Mutating a minibinder against histidinol-phosphatase

The target is histidinol-phosphatase from Fusobacteriaceae.

Target sequence: MFDYHIHSEFSDDSTEKMSNIVEEAIKKGGKKLCFTEHMEFNYPHEELKFELDYDAYKSEFERIKSIYGKKIDLYMGVEMGIQGNDREIKETIKYAKNHEFDFIIASAHCLEGEDLYSMDPETQNIDEFFTRYFHEMLSVFKQYNDYDVVGHIDLIRRYFLKAHDHKLEKSQDVLRELLSHVINNGKGIEINTGGLFYKSANINPTLDILKLYREMGGEIITIGSDAHVAERVMSNYSKAIEALDTAGFKYVTTFSKREKEFHKIK

Starting binder sequence: MEKDERYLELVKEAFQNFLKNFQKRHKQLVEEFEERLKSSDNPEDLPEVIEKFLEEYEKMVRKHLVLFKRTLKEIRKQA

Backbone model:
């Protein structure tokens, strides 16, 4: 089992210690664990800033690795929050360039400067919302390429009841353009199992997007729980493997020092 | 009344989860503090050990309260 999307107390939305997460992963028989703490410039919240203290994070990671590294492979990554404004894009490029990570997720948690988690679902036309969401990500990725995978590419499904099972027929053109850009630049996507704990009760992305990504020649794909508490680490790994198999993947990807490794799923 | 019952259930669940997570971190910080006290033989180090604990404890309380407030806002949107 591999988990390449995890948050500890170095993320503003988690209170969990790294040691508790690692101990739980070992107990569950995990083999590779990559921390991916939040870093996002100008996140639109009064108190949740997501300003990662890299030196403190690295210091604690190295301490934890010295204790547990014989029992489980540990990696230091980041979940880089992307936003569509030129200022945030420039800051994100600079941060990724100036800091060393094993793995970088690029995730869109906002749309047009507004946090998805905080939005009122009643104010949104879902077809237009998905189109604008994918378009903003594509716009950012045309300027920013220092990442490995796109995080939970259909995150909207997690937060809005109307989006849970929404068919992306009207967003197909922009979705295909986004996925084509990701593939052509040698990047991947993640399967995120955290959505199984929401009312959406599904992985992100949904199986239809996974099939599309595979049909378009996508190969690079990671699995992550999006755990913010220790008990959720490695959660629903078998469901992610089942979705990969159904979508026609034979391998799952892990990263070390920004380099890919492919592992058979069966 | 159905909405009121649903809102109350969600608030109770959120509060129980908040308490569970807070109690876990509280116990961990107290244990770390006690360990630092045991490993300190010099009484002149005690003010620094205590000050560090109080700072860590205040940050822990504030973060849990912020996250609980965020959860309450989300519950209002669902109710």
């Amino acid at each position: 089992m591999f988990d390449y999307h995890i948050h500890s107390e170095f993320s503003d939305d988690s209170t969990e210690k790294m040691s508790n997460i690692v101990e739980e992963a070992i107990k569950k028989g995990g083999k590779k664990l990559c921390f991916t703490e939040h870093m996002e410039f100008n996140y639109p919240h009064e108190e949740l800033k997501f300003e990662l203290d890299y030196d403190a994070y690295k210091s604690e990671f190295e301490r934890i690795k010295s204790i547990y590294g014989k029992k489980i492979d540990l990696y230091m990554g980041v979940e880089m929050g992307i936003q569509g404004n030129d200022r945030e894009i420039k800051e994100t490029i600079k941060y990724a360039k100036n800091h060393e990570f094993d793995f970088i997720i690029a995730s869109a948690h906002c749309l047009e400067g507004e946090d998805l988690y905080s939005m009122d679902p009643e104010t949104q036309n879902i077809d237009e919302f998905f189109t604008r969401y994918f378009h903003e990500m594509l716009s950012v990725f045309k300027q920013y390429n220092d990442y490995d995978v796109v995080g939970h590419i259909d995150l909207i499904r997690r937060y809005f009841l109307k989006a849970h099972d929404h068919k992306l027929e009207k967003s197909q053109d922009v979705l295909r353009e986004l996925l084509s850009h990701v593939i052509n630049n040698g990047k991947g996507i993640e399967i995120n199992t955290g959505g199984l704990f929401y009312k959406s009760a599904n992985i992100n992305p949904t199986l239809d997007i996974l099939k599309l990504y595979r049909e378009m020649g996508g190969e690079i794909i990671t699995i992550g729980s999006d755990a913010h508490v220790a008990e959720r680490v490695m959660s629903n790994y078998s469901k992610a493997i089942e979705a990969l198999d159904t979508a026609g993947f034979k391998y799952v990807t892990t990263f070390s020092k920004r380099e890919k490794e492919f592992h058979k799923i069966k | 009344m159905e909405k009121d019952e649903r809102y109350l259930e969600l608030v109770k669940e959120a509060f129980q989860n908040f308490l569970k997570n807070f109690q876990k971190r509280h116990k961990q910080l107290v244990e770390e503090f006690e360990e630092r006290l045991k490993s300190s033989d010099n009484p002149e180090d005690l003010p620094e050990v205590i000050e560090k604990f109080l700072e860590e404890y205040e940050k822990m309380v504030r973060k849990h309260l912020v996250l609980f407030k965020r959860t309450l806002k989300e519950i209002r949107k669902q109710a």

All structures and effects on binding described here are computed, not measured by experiment.

Trial 1. When introduced into the starting binder, the first parent, K63T/L67Y is predicted to impair binding severely. In the parent's second helix, Lys63 hydrogen-bonds to the backbone of target Glu9, Ser11 and Ser14, while Leu67 rests against target Asp13. The variant cannot be placed reliably. Threonine may be too short to reach that loop, or tyrosine too bulky beside it.

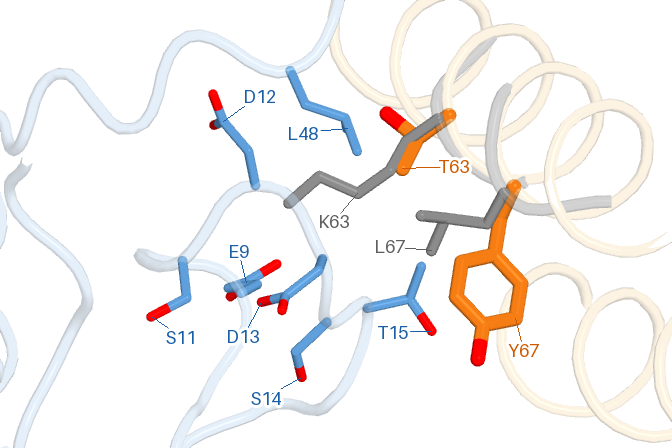
K63T/L67Y overlaid on the parent's pose near target Glu9 and Ser11 to Thr15, with old side chains gray, new ones orange and target residues blue. Each close-up shows one of several predicted models, with close polar atoms joined by dashes; a bond that most other predictions lack is treated as absent in the text.

Trial 2. R62K, compared with the parent, produces equivalent predicted binding. Arg62 forms a salt bridge with target Glu47, whereas lysine finds no lasting partner, and binder Arg70 also loses its hydrogen bond to target Tyr43. Neither contact seems essential, and the parent stays.

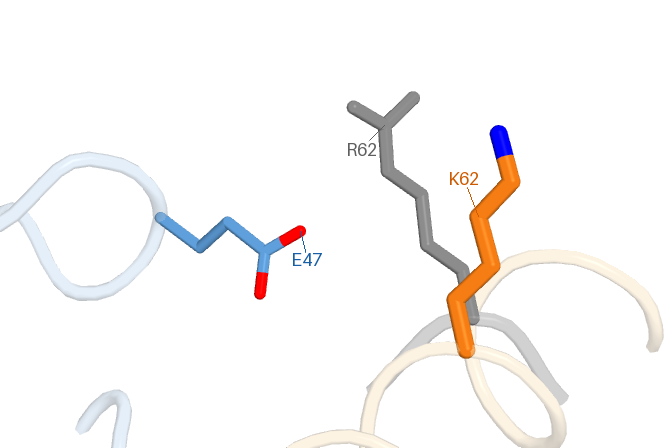
R62K beside target Glu47.

Trial 3. Predicted affinity after Q28L/L67H/K77S stands below that of the parent. The mutations replace Gln28, which hydrogen-bonds to target Asn20; Leu67, next to target Asp13; and Lys77, which bonds to the backbone of target Tyr117, Ser118 and Met119. No dependable binding arrangement emerges, and the cost cannot be divided among the three.

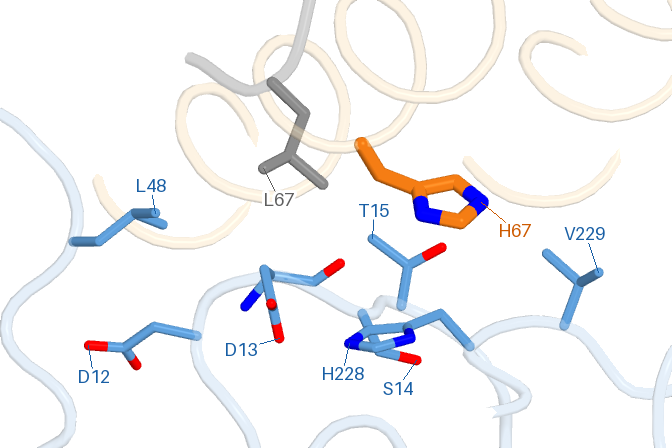
L67H near target Asp12 to Thr15 and Leu48.

Trial 4. The expected effect of K24L/R25S/H64N on affinity is detrimental. In the first helix, Lys24 pairs with target Glu16 and Glu231, and Arg25 with target Glu9; in the second, His64 hydrogen-bonds to target Thr15. The variant's position on the target is uncertain, but removing two positive charges from an acidic patch is a plausible cause.

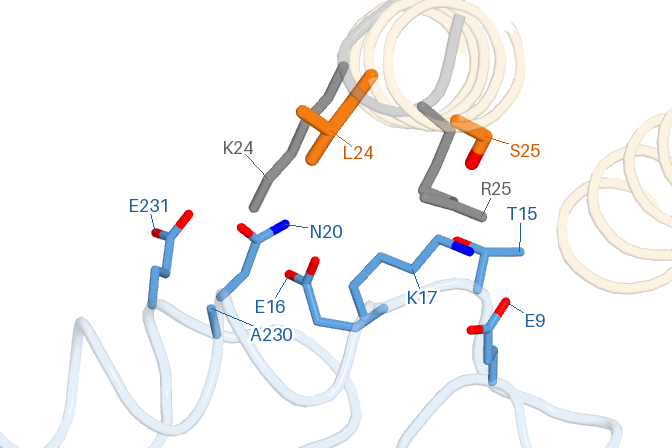
K24L and R25S near target Glu9, Glu16 and Glu231.

Trial 5. Modelled binding after L67F deteriorates. Leucine packs against target Asp13, while phenylalanine leaves the binder without a well-defined placement. This single mutation echoes the variants containing tyrosine and histidine here, suggesting that a rigid ring fits poorly against this loop.

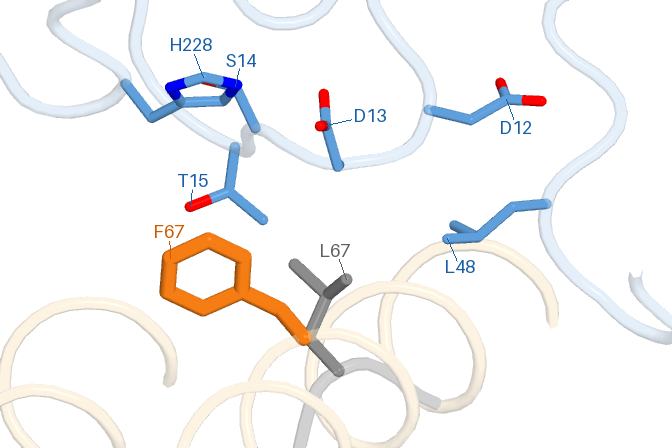
L67F near target Asp12 to Thr15 and Leu48.

Trial 6. Introduced into the binder, E74F gives a predicted affinity that is greatly improved. Glu74, in the second helix, only grazes target Tyr117, but phenylalanine nestles against Tyr117, Tyr159 and Tyr198. These aromatic rings probably suit a nonpolar partner much better than a charged one, which is costly to strip of water. Binder Leu67 also gains contact with target Leu48, and binder Gln78 bonds to the backbone of target Tyr159. This variant becomes the parent.

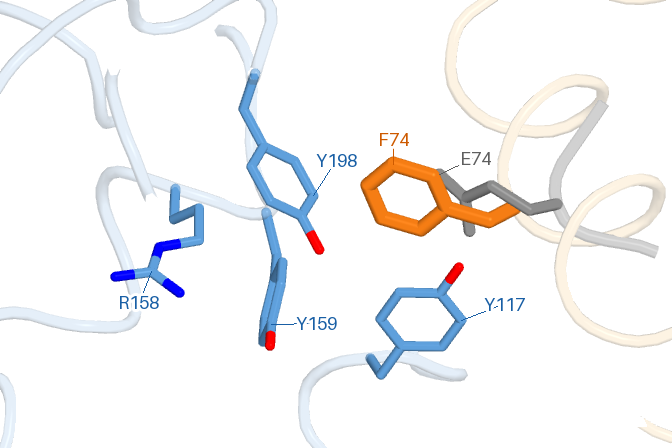
E74F among target Tyr117, Tyr159 and Tyr198.

Trial 7. When introduced into this parent, K77T/Q78F is predicted to impair binding. Lys77 lies along target Ser118, Met119 and Pro121, of which threonine reaches only Pro121. Phe78 exchanges glutamine's backbone hydrogen bond for packing on target Tyr159, Leu161 and Lys199. The added packing may not repay what is lost, though neither mutation is tested alone.

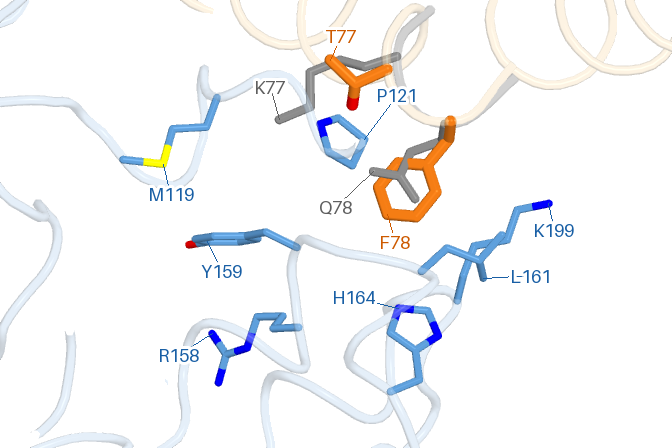
K77T/Q78F near target Met119, Pro121, Tyr159 and Leu161.

Trial 8. R6E/Q78M, compared with the parent, produces tighter predicted binding. Arg6, in the first helix, sits near the like-charged target Lys199; glutamate removes that repulsion while making little contact. Met78 gives up glutamine's hydrogen bond, packs on target Tyr159 and Leu161, and bonds through its backbone to Lys199. Binder Lys77 gains bonds to the backbone of target Leu116 and Tyr159, plus contact with Phe160. Charge relief and flexible nonpolar packing could both contribute, and both mutations are carried forward.

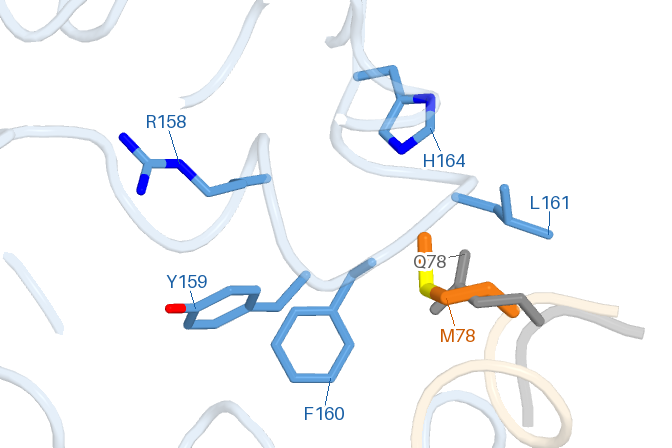
Q78M near target Tyr159, Phe160 and Leu161.

Trial 9. Predicted affinity after N21Y stands level with that of the parent. Asn21 scarcely reaches target Thr15 and Val229, whereas tyrosine lies against Val229 and Glu231 and hydrogen-bonds to the latter. The extra contacts bring no evident gain, for reasons they do not reveal, and Asn21 stays.

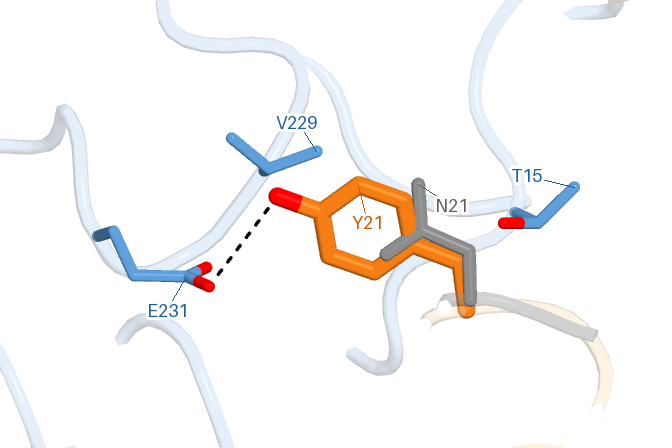
N21Y near target Thr15, Val229 and Glu231.

Trial 10. The expected effect of R25Y/F74W on affinity is detrimental. Tyr25 turns arginine's salt bridge with target Glu9 into a hydrogen bond and loses contact with target Thr15. Trp74 touches the same three tyrosines as phenylalanine. Elsewhere, binder Lys20, Leu67 and Lys77 lose contacts with target Glu231, Leu48 and Phe160, respectively, hinting that the bulky rings shift the fit.

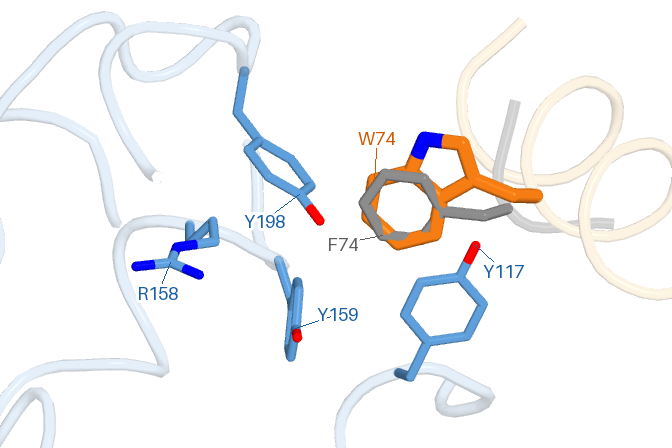
F74W among target Tyr117, Tyr159 and Tyr198.

Trial 11. Modelled binding after R25K/R62A/R70S deteriorates. Lys25 keeps only the salt bridge with target Glu9, and Ala62 abandons the one with target Glu47. Arg70 pairs with target Asp115, hydrogen-bonds to Tyr43 and packs on Leu48 and Tyr117, while serine merely brushes Tyr117. Since the Glu47 bridge seems dispensable in trial 2, losing Arg70 is a likelier cause, though it is not isolated.

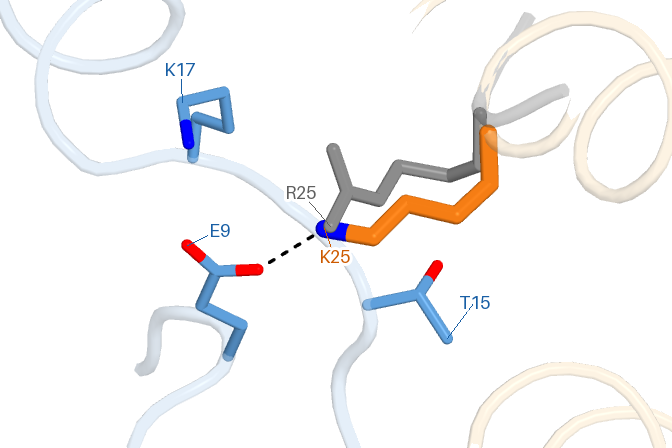
R25K near target Glu9, Thr15 and Lys17.

Trial 12. Introduced into the binder, K20Y/R25I/L67I gives a predicted affinity that is improved. Tyr20 replaces lysine's salt bridge to target Glu231 with a hydrogen bond and packing. Ile25 forgoes the bridge to target Glu9, but rests on Thr15 and Glu16 and puts no positive charge beside target Lys17. Ile67 keeps contact with target Asp13 and trades Leu48 for Ser14. Binder Gln28 additionally reaches target Lys17 and Ser19. A closer fit may outweigh the lost charge pairs, and all three mutations enter the parent together.

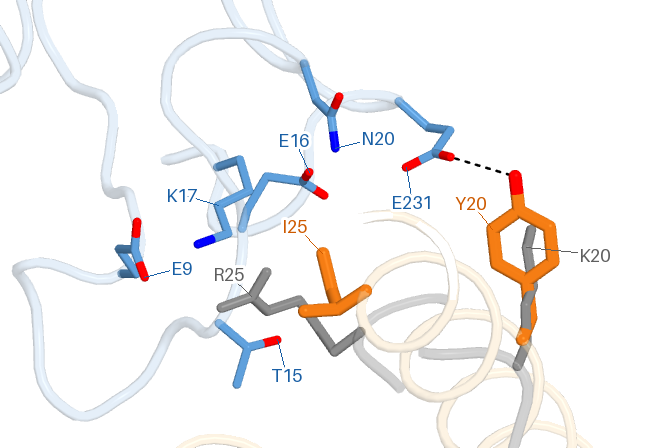
K20Y and R25I near target Thr15, Glu16, Lys17 and Glu231.

Trial 13. When introduced into this binder, Q16E has no appreciable predicted effect on binding. Neither side chain at this first-helix position engages the target consistently, so the new charge probably has little to act on. The parent is unchanged.

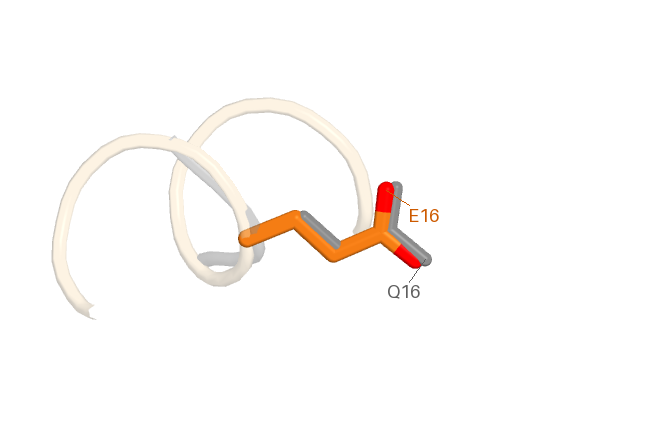
Q16E, with no target residue close enough to be drawn.

Trial 14. Q28L/K63I/F74W, compared with the parent, produces much looser predicted binding. Leu28 cannot make glutamine's hydrogen bonds to target Ser19 and Asn20. Ile63 loses all of lysine's bonds to the target backbone and touches only Thr15. Trp74 slips away from target Tyr159, and binder Lys77 loses bonds too. Both variants lacking Lys63 fare very poorly, suggesting that it is an anchor, although each carries other mutations.

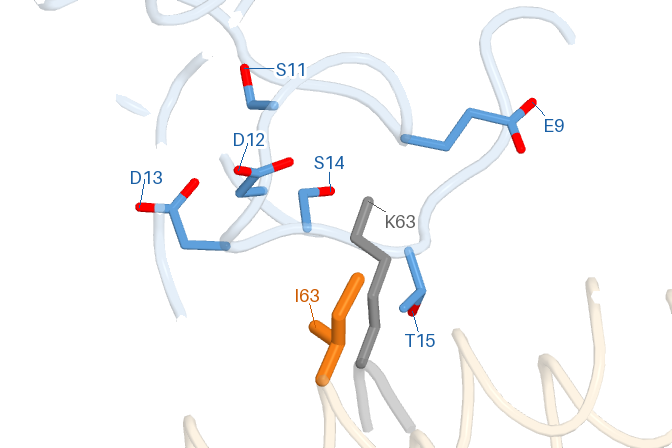
K63I near target Glu9 and Ser11 to Thr15.

Trial 15. Predicted affinity after Y20I/R70M/F74I stands far below that of the parent. Ile20 loses tyrosine's hold on target Glu231. Met70 retains packing on target Leu48 and Tyr117, but not arginine's polar links to Tyr43 and Asp115. Ile74 still touches all three target tyrosines, though it cannot offer aromatic interactions. Any of these differences may contribute.

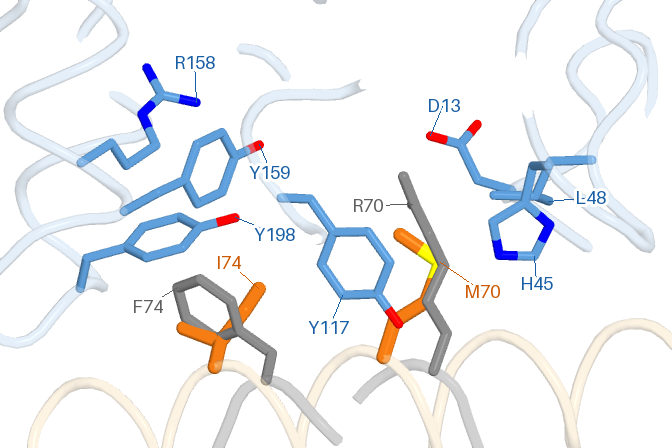
R70M and F74I near target Leu48, Tyr117, Tyr159 and Tyr198.

Trial 16. No effect on affinity is expected from L19V/N21Y. Binder position 19 makes no sustained target contact as either leucine or valine. Tyr21 packs on target Val229, which asparagine only skims, while binder Gln28 loses its bond to target Ser19. As in trial 9, tyrosine here brings no apparent advantage, and the parent stays.

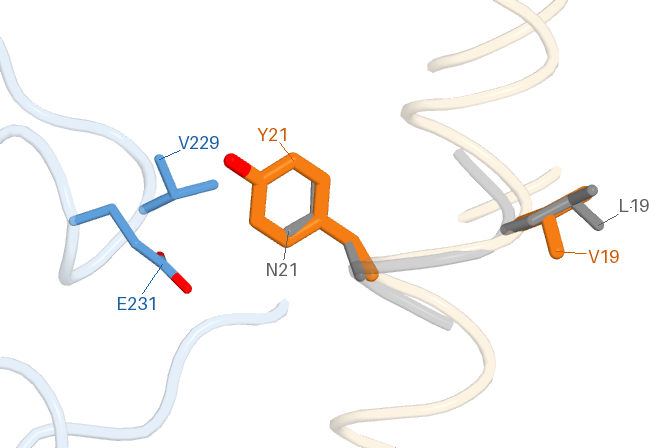
L19V/N21Y, shown with target Val229 and Glu231.

The best design is the variant from trial 12, carrying R6E/K20Y/R25I/L67I/E74F/Q78M. It is predicted to bind far better than the starting binder, with a confidently modelled interface.

Final binder sequence: MEKDEEYLELVKEAFQNFLYNFQKIHKQLVEEFEERLKSSDNPEDLPEVIEKFLEEYEKMVRKHLVIFKRTLKFIRKMA

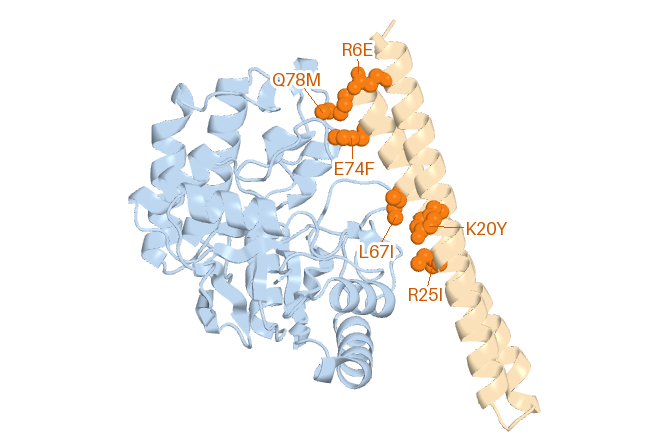
The final complex, with the target pale blue, the binder pale orange and side chains that differ from the start as orange spheres.

Against this target, the predictions favor a second helix that combines nonpolar packing with long, positively charged side chains. The clearest gain is binder Phe74 among target Tyr117, Tyr159 and Tyr198, with Met78 packing nearby. The favored designs keep binder Lys63 and Lys77 bonded to the target backbone, and Arg70 paired with target Asp115. Binder position 67 suits leucine or isoleucine.

On the first helix, the favored set has Tyr20 and Lys24 facing target Glu231, a nonpolar Ile25 beside target Lys17, Gln28 bonding to target Ser19 and Asn20, and Glu6 in place of a positive charge near target Lys199. Most of these preferences rest on combined mutations.

The predictions disfavor rings at binder position 67 and, less certainly, tryptophan or isoleucine at 74 and the loss of positive charge at 63, 70 or 77. The mutations tried at 16, 19 and 21, and lysine at 62, make little predicted difference.